The target is the bacterial T6SS transcription factor RovC-like DNA binding domain-containing protein.

Target sequence: MSLSGAPSKDTSLVSPSNSLPIKDVAPSEPHVTEYDREHITIYLRLLDAAEDKASWEEAAQIVLGIDPAREPERARRAHETHLARARWLSAKGYRDLLREG

Starting nanobody, numbered sequentially along the chain: QWQLVESGGGLVQAGGSLRLSCTASGRTISTEVMGWYRQTAGNEREWVAYISTGGDTDYADSVKGRFTISRDNAKNTVYLQMNSLKPEDTAVYYCAAERFVVFIGRGNPDYISWGQGTPVTVSS

Folding the sequences together gives this model.
């Protein structure tokens, strides 16, 4: 497993490798989707990386598994939309979420 | 990792007011959904209020109209203003930090950071 860029440890999160498919563009629905529920760990890791001031390239590589050198447009778009989605999940109140969760 | 420290609890007469504070150290609260919970002896912690990173708030039915949650990200502090206090508000009050609104009241313990609590007693 090659790690390019930052010295990071996988032990701080639930899954060091992502076995669930990641869409190129995160959901934009005004409610929590099944994709969101399945990718909570990805969203948590993206928020942590942003707080640690990681570059979008580092986050895309390490969290999303998309090589920014090989696929720069895909990596940037996936990072941008998933980080925005994670921030949305922290900002919106209950009225935008299913009550039964 | 980081600490949440509550203050402002104490003994107050029914009908009175109290303001709780929770100050964080080690990390900023600006990216956290902040909340208050309370607990009486022998019972589970009960959710009281939250404030999202975007400033959205909600309250348990038992405290709506009497309690107000607010945050001051510059001071790394969240507040709970408690008015028109009743004896049934007697509890230990805990500050909590969570990542996402969907976790409120249903929290996975792995995603909740807790303070040590501040006791509130409301006498009649």
């Amino acid at each position: 497993m090659s790690l390019s860029g930052a010295p990071s440890k996988d032990t701080s999160l639930v899954s060091p490798s992502n076995s669930l498919p990641i869409k190129d563009v995160a959901p934009s629905e005004p409610h929590v989707t099944e994709y969101d529920r399945e990718h909570i760990t990805i969203y948590l890791r993206l928020l942590d990386a942003a707080e640690d001031k990681a570059s979008w390239e580092e986050a895309a590589q390490i969290v999303l598994g998309i090589d920014p050198a090989r696929e720069p447009e895909r990596a940037r778009r996936a990072h941008e939309t998933h980080l925005a989605r994670a921030r949305w999940l922290s900002a919106k109140g209950y009225r935008d979420l299913l009550r039964e969760g | 990792q980081w600490q949440l420290v509550e203050s402002g609890g104490g003994l107050v007469q029914a009908g009175g007011s109290l303001r709780l504070s929770c100050t964080a150290s080690g990390r900023t609260i600006s990216t956290e959904v902040m909340g208050w919970y309370r607990q009486t002896a022998g019972n589970e912690r009960e959710w009281v209020a939250y404030i999202s990173t975007g400033g959205d708030t909600d309250y348990a039915d038992s405290v709506k109209g009497r309690f107000t949650i607010s945050r001051d990200n510059a001071k790394n502090t969240v507040y709970l203003q408690m008015n028109s206090l009743k004896p049934e508000d007697t509890a230990v009050y805990y500050c909590a930090a969570e990542r996402f609104v969907v976790f409120i009241g249903r929290g996975n313990p792995d995603y909740i950071s807790w303070g040590q609590g501040t006791p509130v007693t409301v006498s009649s």

All structures here are models, and every effect on binding is predicted from them rather than measured.

The first candidate makes the replacements D58I in CDR2 and F100Y in CDR3 of the starting nanobody, which serves as the initial template, and computed binding goes down sharply. D58 has no stable partner, whereas F100 sits among target I40, Y43, L44, L47, A86, L89 and S90. An added hydroxyl may be unwelcome on this largely nonpolar helical surface, but the candidate cannot be placed reliably on the target, and the two replacements cannot be separated. Neither is kept.

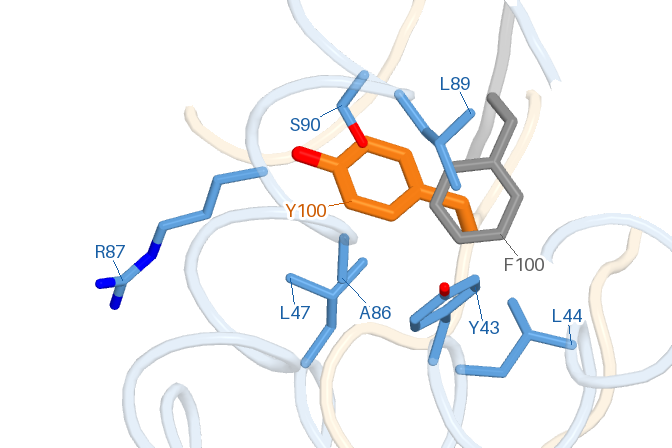
F100Y laid onto the template's pose near target Y43, L44, L47 and L89, with the old side chain gray, the new one orange and target residues blue. Only one of the repeated predictions is pictured each time, with dashes for its possible hydrogen bonds; the discussion ignores those that don't recur across predictions.

With E32Y in CDR1, predicted binding is much stronger. The original glutamate lies close to target E51, bringing like charges together. Tyrosine is neutral and rests against that same residue, so the gain plausibly combines relief of repulsion with new packing. This candidate becomes the template.

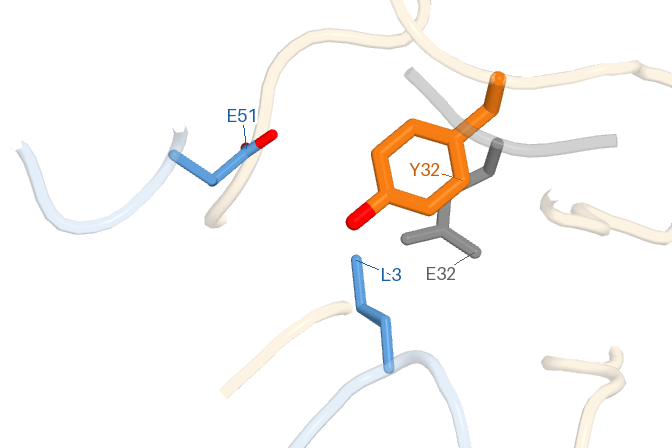
E32Y beside target L3 and E51.

Pairing V101A with V102F in CDR3 leaves computed binding about level. V101 touches target G93 and R95 and shares a backbone hydrogen bond with L89; alanine contacts G93 and Y94 without that bond. V102 only grazes target V32 and Y94, while phenylalanine reaches V32, I40 and L97. Binder R27 also gains a salt bridge to target D48, and binder Y50 engages G93 and Y94. Gains and losses may be cancelling, and the template is unchanged.

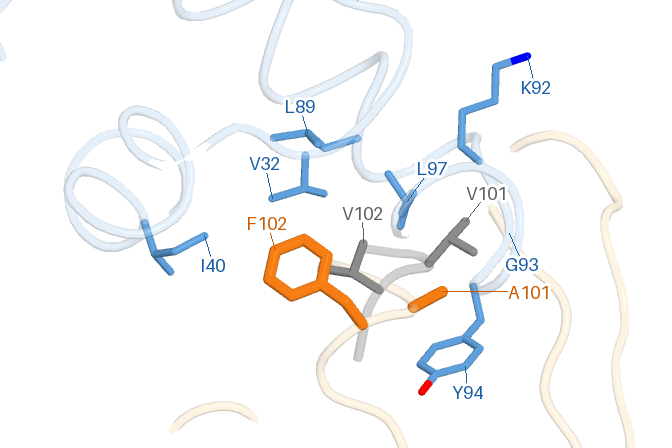
V101A and V102F with target V32, I40, G93, Y94 and L97.

Made alone, V101A underperforms in silico and is not kept. Alanine still meets target G93, but the contact with R95 and the backbone bond to L89 disappear. Since the preceding candidate differs only by V102F, the phenylalanine appears to compensate there for a real cost of trimming the valine.

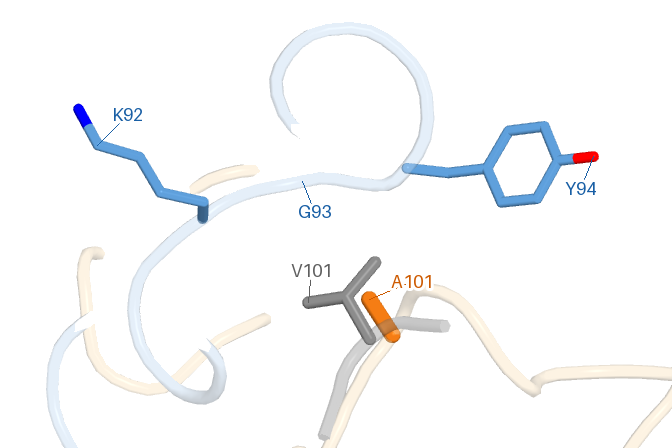
V101A near target K92, G93 and Y94, with the old binder laid onto the new pose.

The next candidate combines E98A and V102F in CDR3, and the modelled interface improves greatly. Neither residue at binder position 98 holds a steady target contact, but F102 exchanges the valine's glancing contacts for packing against target I40 and L97, both good partners for a nonpolar ring. The pose shifts: binder Y50 engages target G93 and Y94, and binder G54 forms a backbone bond with A91, while binder V33 leaves S90 and F100 leaves I40. The earlier comparison supports a contribution from F102, although E98A may also help indirectly. Both replacements enter the template.

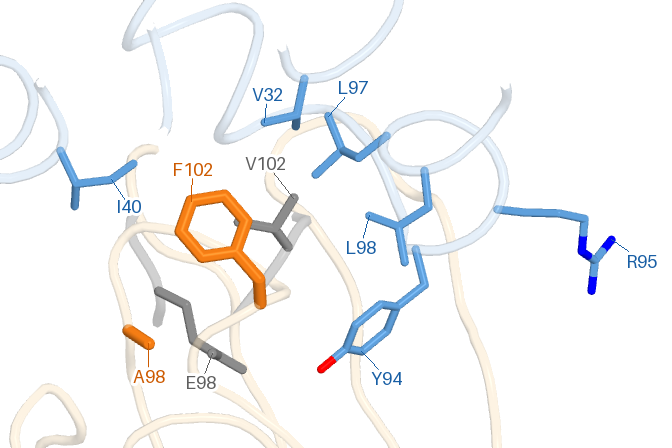
V102F and E98A with target V32, I40, Y94 and L97.

Predicted binding is much weaker when CDR3 receives V101W and D110Y, so the template stands. Tryptophan keeps the valine's contacts with target G93 and Y94 and adds L97, while binder position 110 has no lasting partner before or after. The pose moves, perhaps to accommodate the bulky indole, but the contacts alone do not explain so large a loss.

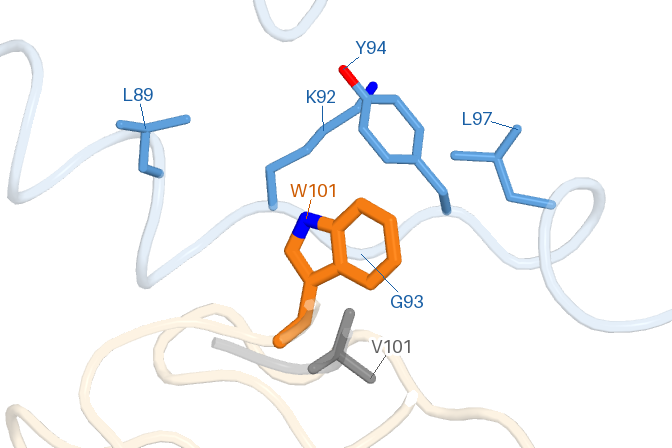
V101W among target L89, K92, G93, Y94 and L97.

R99Y and D110L, both in CDR3, send computed binding far down and are discarded. In the template, R99 lies along target L44 and L47, forms salt bridges with D48 and E51, and hydrogen-bonds through its backbone to S90; D110 has no steady contact. Arginine suits this site because it carries a positive charge at the end of a long aliphatic chain. Losing that charge is a likely cause, though the candidate yields no dependable pose to inspect.

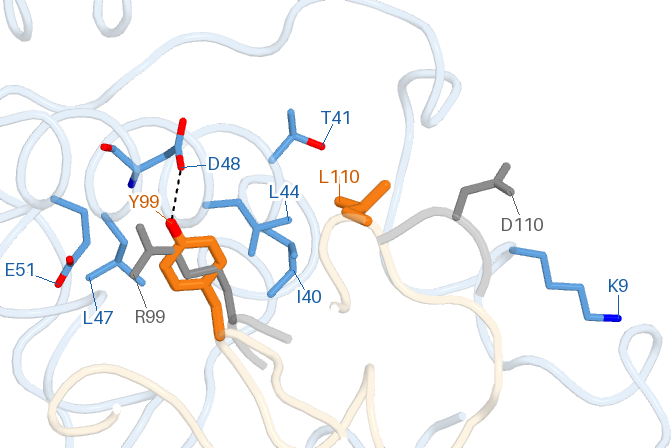
R99Y and D110L with target L44, L47, D48 and E51.

A candidate bearing D56L in CDR2 and F103Y in CDR3 underperforms the template in silico and is set aside. Leucine removes a negative charge near target D96 and touches K92, but gives up the aspartate's packing and hydrogen bond with G93. Y103 retains the phenylalanine's contact with target L44 and loses I40. In the shifted pose, target E51 gains a hydrogen bond from binder T31 but loses its salt bridge to R27 and its contacts with Y32. These losses seem to outweigh any relief of repulsion.

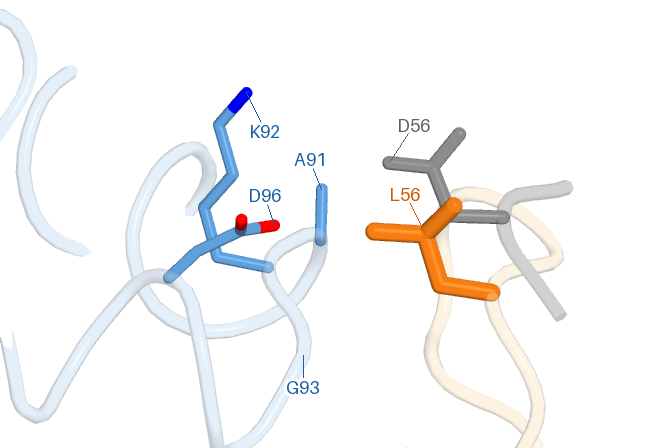
D56L near target A91, K92, G93 and D96.

The modelled interface deteriorates markedly with I104T and D110E in CDR3, and neither is retained. I104 merely brushes target Y94, and T104, D110 and E110 all lack stable partners, so local contacts explain little. The effect may be indirect, since binder Y32 loses its packing against target E51, and binder G54 and D56 lose their hydrogen bonds to the backbone of A91 and G93.

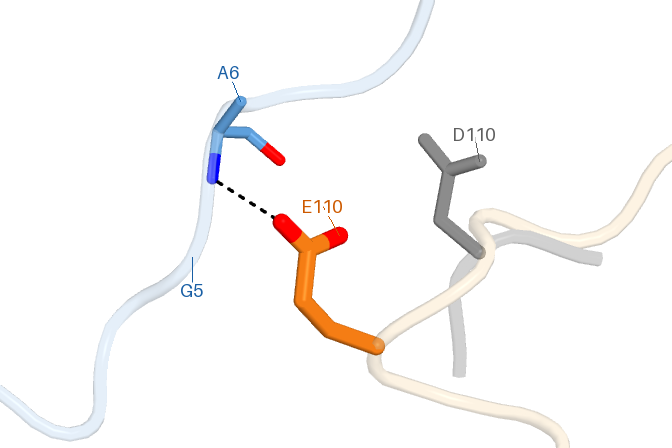
D110E near target G5 and A6, with the old binder laid onto the new pose.

When S52G in CDR2 accompanies V101A, computed binding drops steeply. S52 rests against target A91 and hydrogen-bonds to its backbone, whereas glycine does neither. A101 keeps target Y94 but loses G93. The binder repositions, restoring the F100 contact with target I40 while breaking the R27 salt bridge and the Y32 contacts at E51. Shortening both side chains may remove support for the pose, and the template is kept.

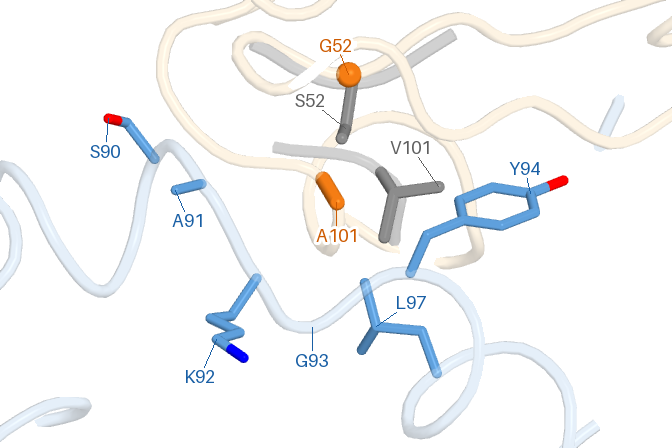
S52G and V101A with target S90, A91, G93 and Y94.

G54L in CDR2 together with F100L makes predicted binding far weaker, and the pair is dropped. L54 touches target A91 in place of the glycine's backbone bond. L100 holds target L44 and L89 but misses Y43, L47, A86 and S90, suggesting that hydrophobicity alone cannot substitute for the ring's breadth. As the pose changes, binder V33 and V101 gain contacts around target L89 and S90, while binder R27 and Y32 lose contacts with E51.

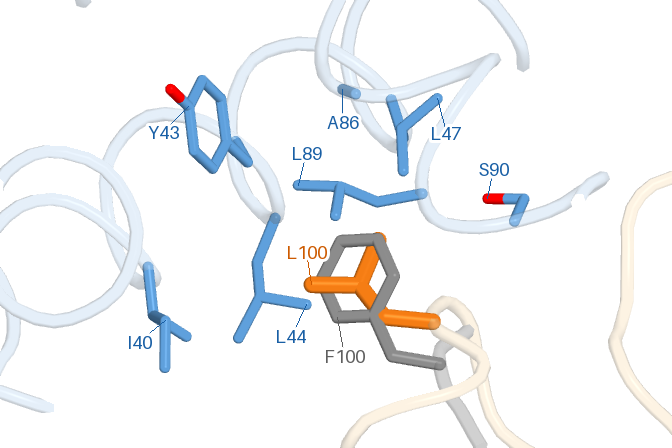
F100L among target Y43, L44, L47, A86, L89 and S90.

The single replacement V101L causes the modelled interface to deteriorate severely. Valine lies against target G93 and Y94; leucine keeps G93 but exchanges Y94 for target L98. The binder shifts, separating its Y32 from target E51 and its Y50 from G93. Even a modestly longer, differently branched side chain thus seems able to disturb distant contacts. Valine stays in the template.

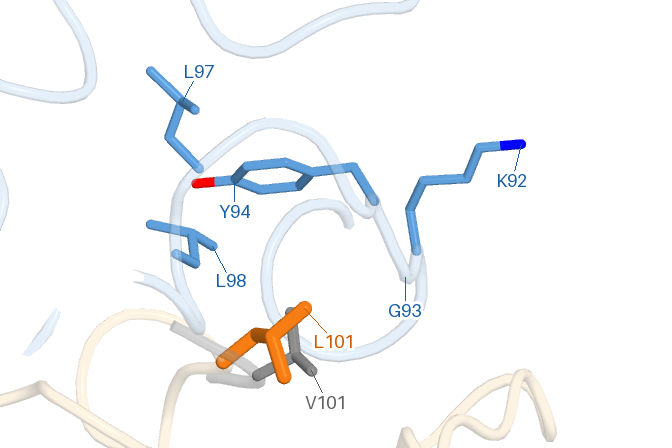
V101L beside target G93, Y94, L97 and L98.

With V101A and F102I, computed binding goes down, and the template again stands. Alanine preserves the contacts with target G93 and Y94, but isoleucine reaches only L97, where phenylalanine also spans to I40. Binder F100 picks up I40, yet the R27 salt bridge and Y32 contacts at target E51 are lost, and binder K64 approaches the like-charged target R95. Because V101A is unfavorable alone in an earlier template, the share due to F102I is uncertain.

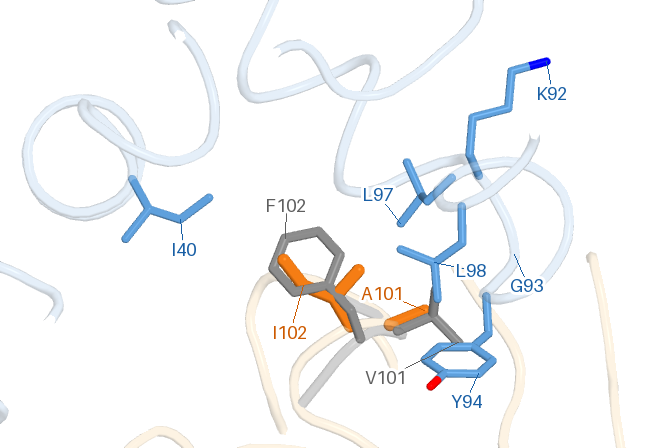
F102I and V101A with target I40, G93, Y94 and L97.

The candidate carrying T31S in CDR1 and I104F in CDR3 outperforms the template in silico. Serine, like threonine, only skims target E51 and S90, and F104 lacks even the isoleucine's faint contact with Y94. The contacts do not account for the gain, and neither replacement can be credited separately. Both are carried forward in the new template.

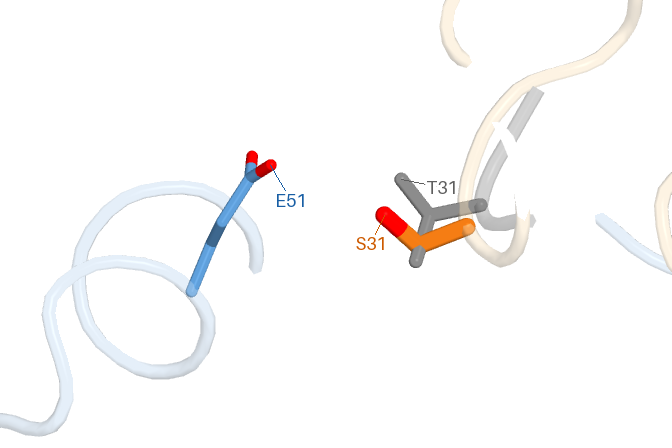
T31S next to target E51.

Predicted binding is weaker after V101W and N108Q in CDR3, which are not adopted. Tryptophan extends beyond the valine's partners, target G93 and Y94, to L13, L97 and L98; binder position 108 has no stable contact in either form. In the altered pose, binder F103 gains target I40, but Y50 loses its packing against Y94 and F102 loses L97. The indole may be making its contacts at its neighbors' expense.

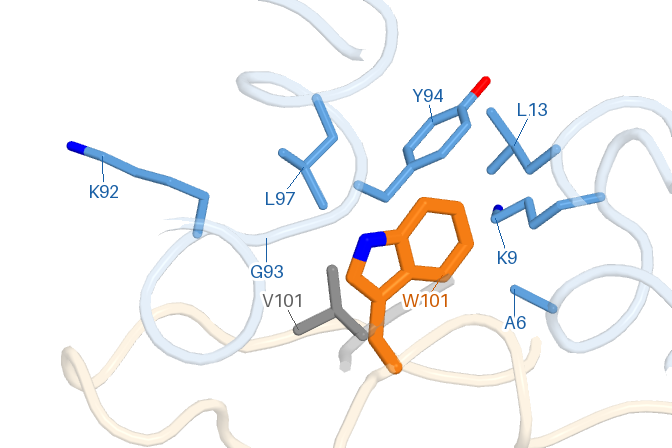
V101W with target L13, G93, Y94 and L97.

Introducing G54N alone in CDR2 lowers computed binding. Glycine lightly touches target S90 and A91 in this template, and asparagine settles against A91, so no lost contact explains the result. A side chain may be awkward this close to the target, or the loop may need glycine's conformational freedom; either reading also fits the G54L candidate. Glycine is retained.

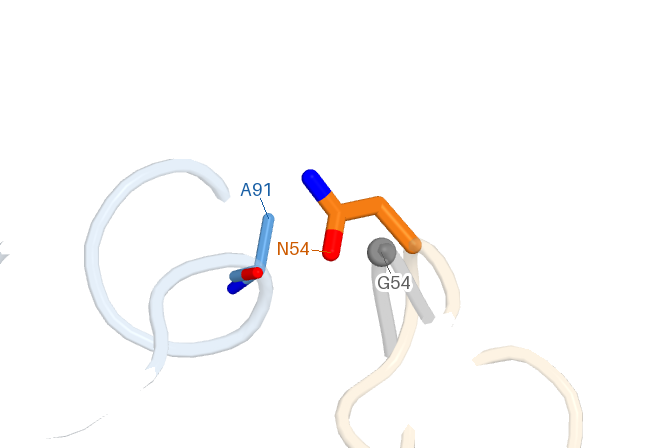
G54N beside target A91.

V101A combined with F102P underperforms by a wide margin in silico and is rejected. Alanine keeps target G93 and loses Y94. Proline retains the phenylalanine's contacts with target Y94 and L97 but trades I40 for L98, and the pose shifts. Its short, backbone-constraining ring may both reshape CDR3 and leave I40 less covered, adding to the likely cost of alanine.

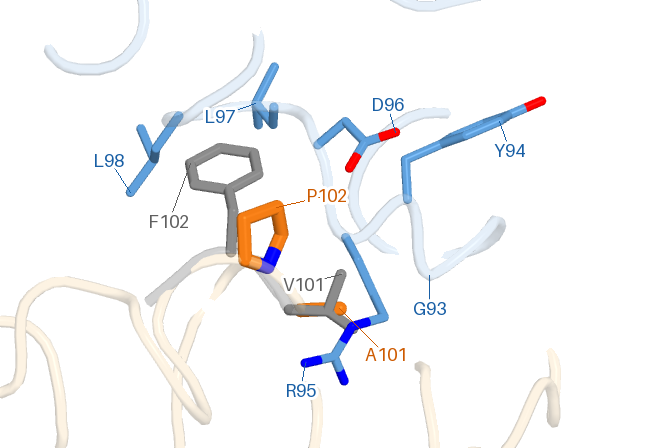
F102P and V101A near target G93, Y94, L97 and L98, with the old binder laid onto the new pose.

Predicted binding is essentially unchanged by Y50N and S52A in CDR2. Y50 lies against target G93 and Y94 and hydrogen-bonds to the Y94 backbone, whereas asparagine scarcely reaches Y94. A52 gives up the serine's hydrogen bond to target A91 but still touches it and adds K92. These bonds therefore appear dispensable, or are offset by packing that alanine provides and glycine cannot. The template remains as it is.

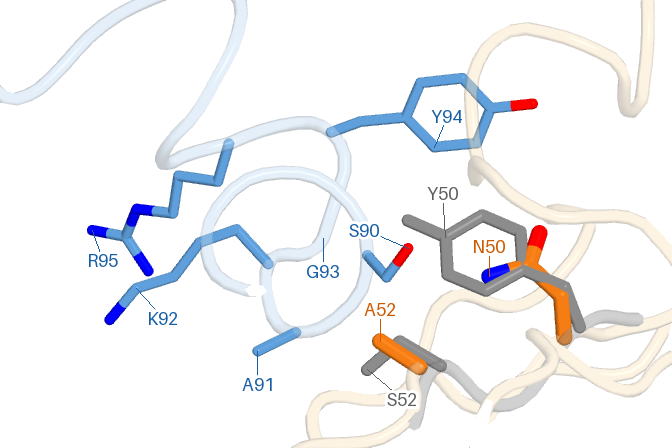
S52A and Y50N with target A91, K92, G93 and Y94.

Under F100N and N108K in CDR3, the modelled interface deteriorates substantially, and neither is kept. Asparagine contacts only target I40 and L89, abandoning most of the surface that phenylalanine covers, while K108 reaches target T41 from a previously unengaged position. Binder R27 and R99 gain contacts with target D48, and V33 with S90, but Y32 loses its packing against E51. A small polar residue in the hydrophobic site is the likeliest source of the loss.

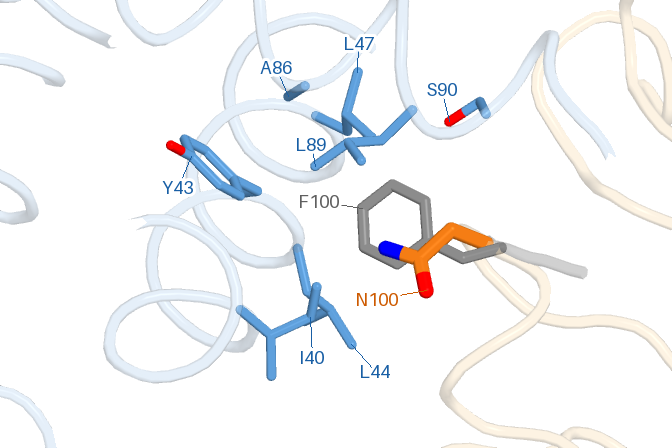
F100N among target I40, Y43, L44, L47 and L89.

The best design overall is the template carrying T31S, E32Y, E98A, V102F and I104F. Its interface is modelled with confidence, and its predicted binding is much stronger than that of the starting nanobody.

Final sequence: QWQLVESGGGLVQAGGSLRLSCTASGRTISSYVMGWYRQTAGNEREWVAYISTGGDTDYADSVKGRFTISRDNAKNTVYLQMNSLKPEDTAVYYCAAARFVFFFGRGNPDYISWGQGTPVTVSS

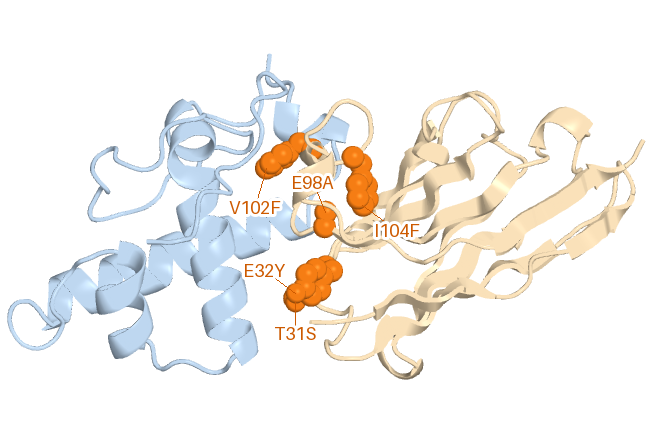
The whole final complex, with the target pale blue, the binder pale orange and side chains that differ from the start as orange spheres.

The predictions favor a binder that covers the target's nonpolar helical surface with CDR3. Phenylalanine at binder position 100 fits against target Y43, L44, L47, A86, L89 and S90, and another at 102 spans I40, Y94 and L97, with binder F103 and Y111 adding cover at L44. Position 101 is best served by valine against target G93 and Y94, where alanine seems too small and leucine and tryptophan too large. The acidic target residues D48 and E51 call for positive or neutral hydrogen-bonding partners, supplied by binder R99, R27 and Y32.

CDR2 follows the target backbone from S90 to Y94, with hydrogen bonds from binder residues including T53 and D56. Glycine is preferred at position 54, while positions 50 and 52 tolerate at least one joint change. Binder S31, A98 and F104 accompany computed gains without an evident interface role. The predictions argue against a negative charge beside target E51 and against resizing V101, and, on the evidence of paired replacements, against giving up R99, F100 or F102. They also caution against extra local contacts that come at the price of the interactions around target E51.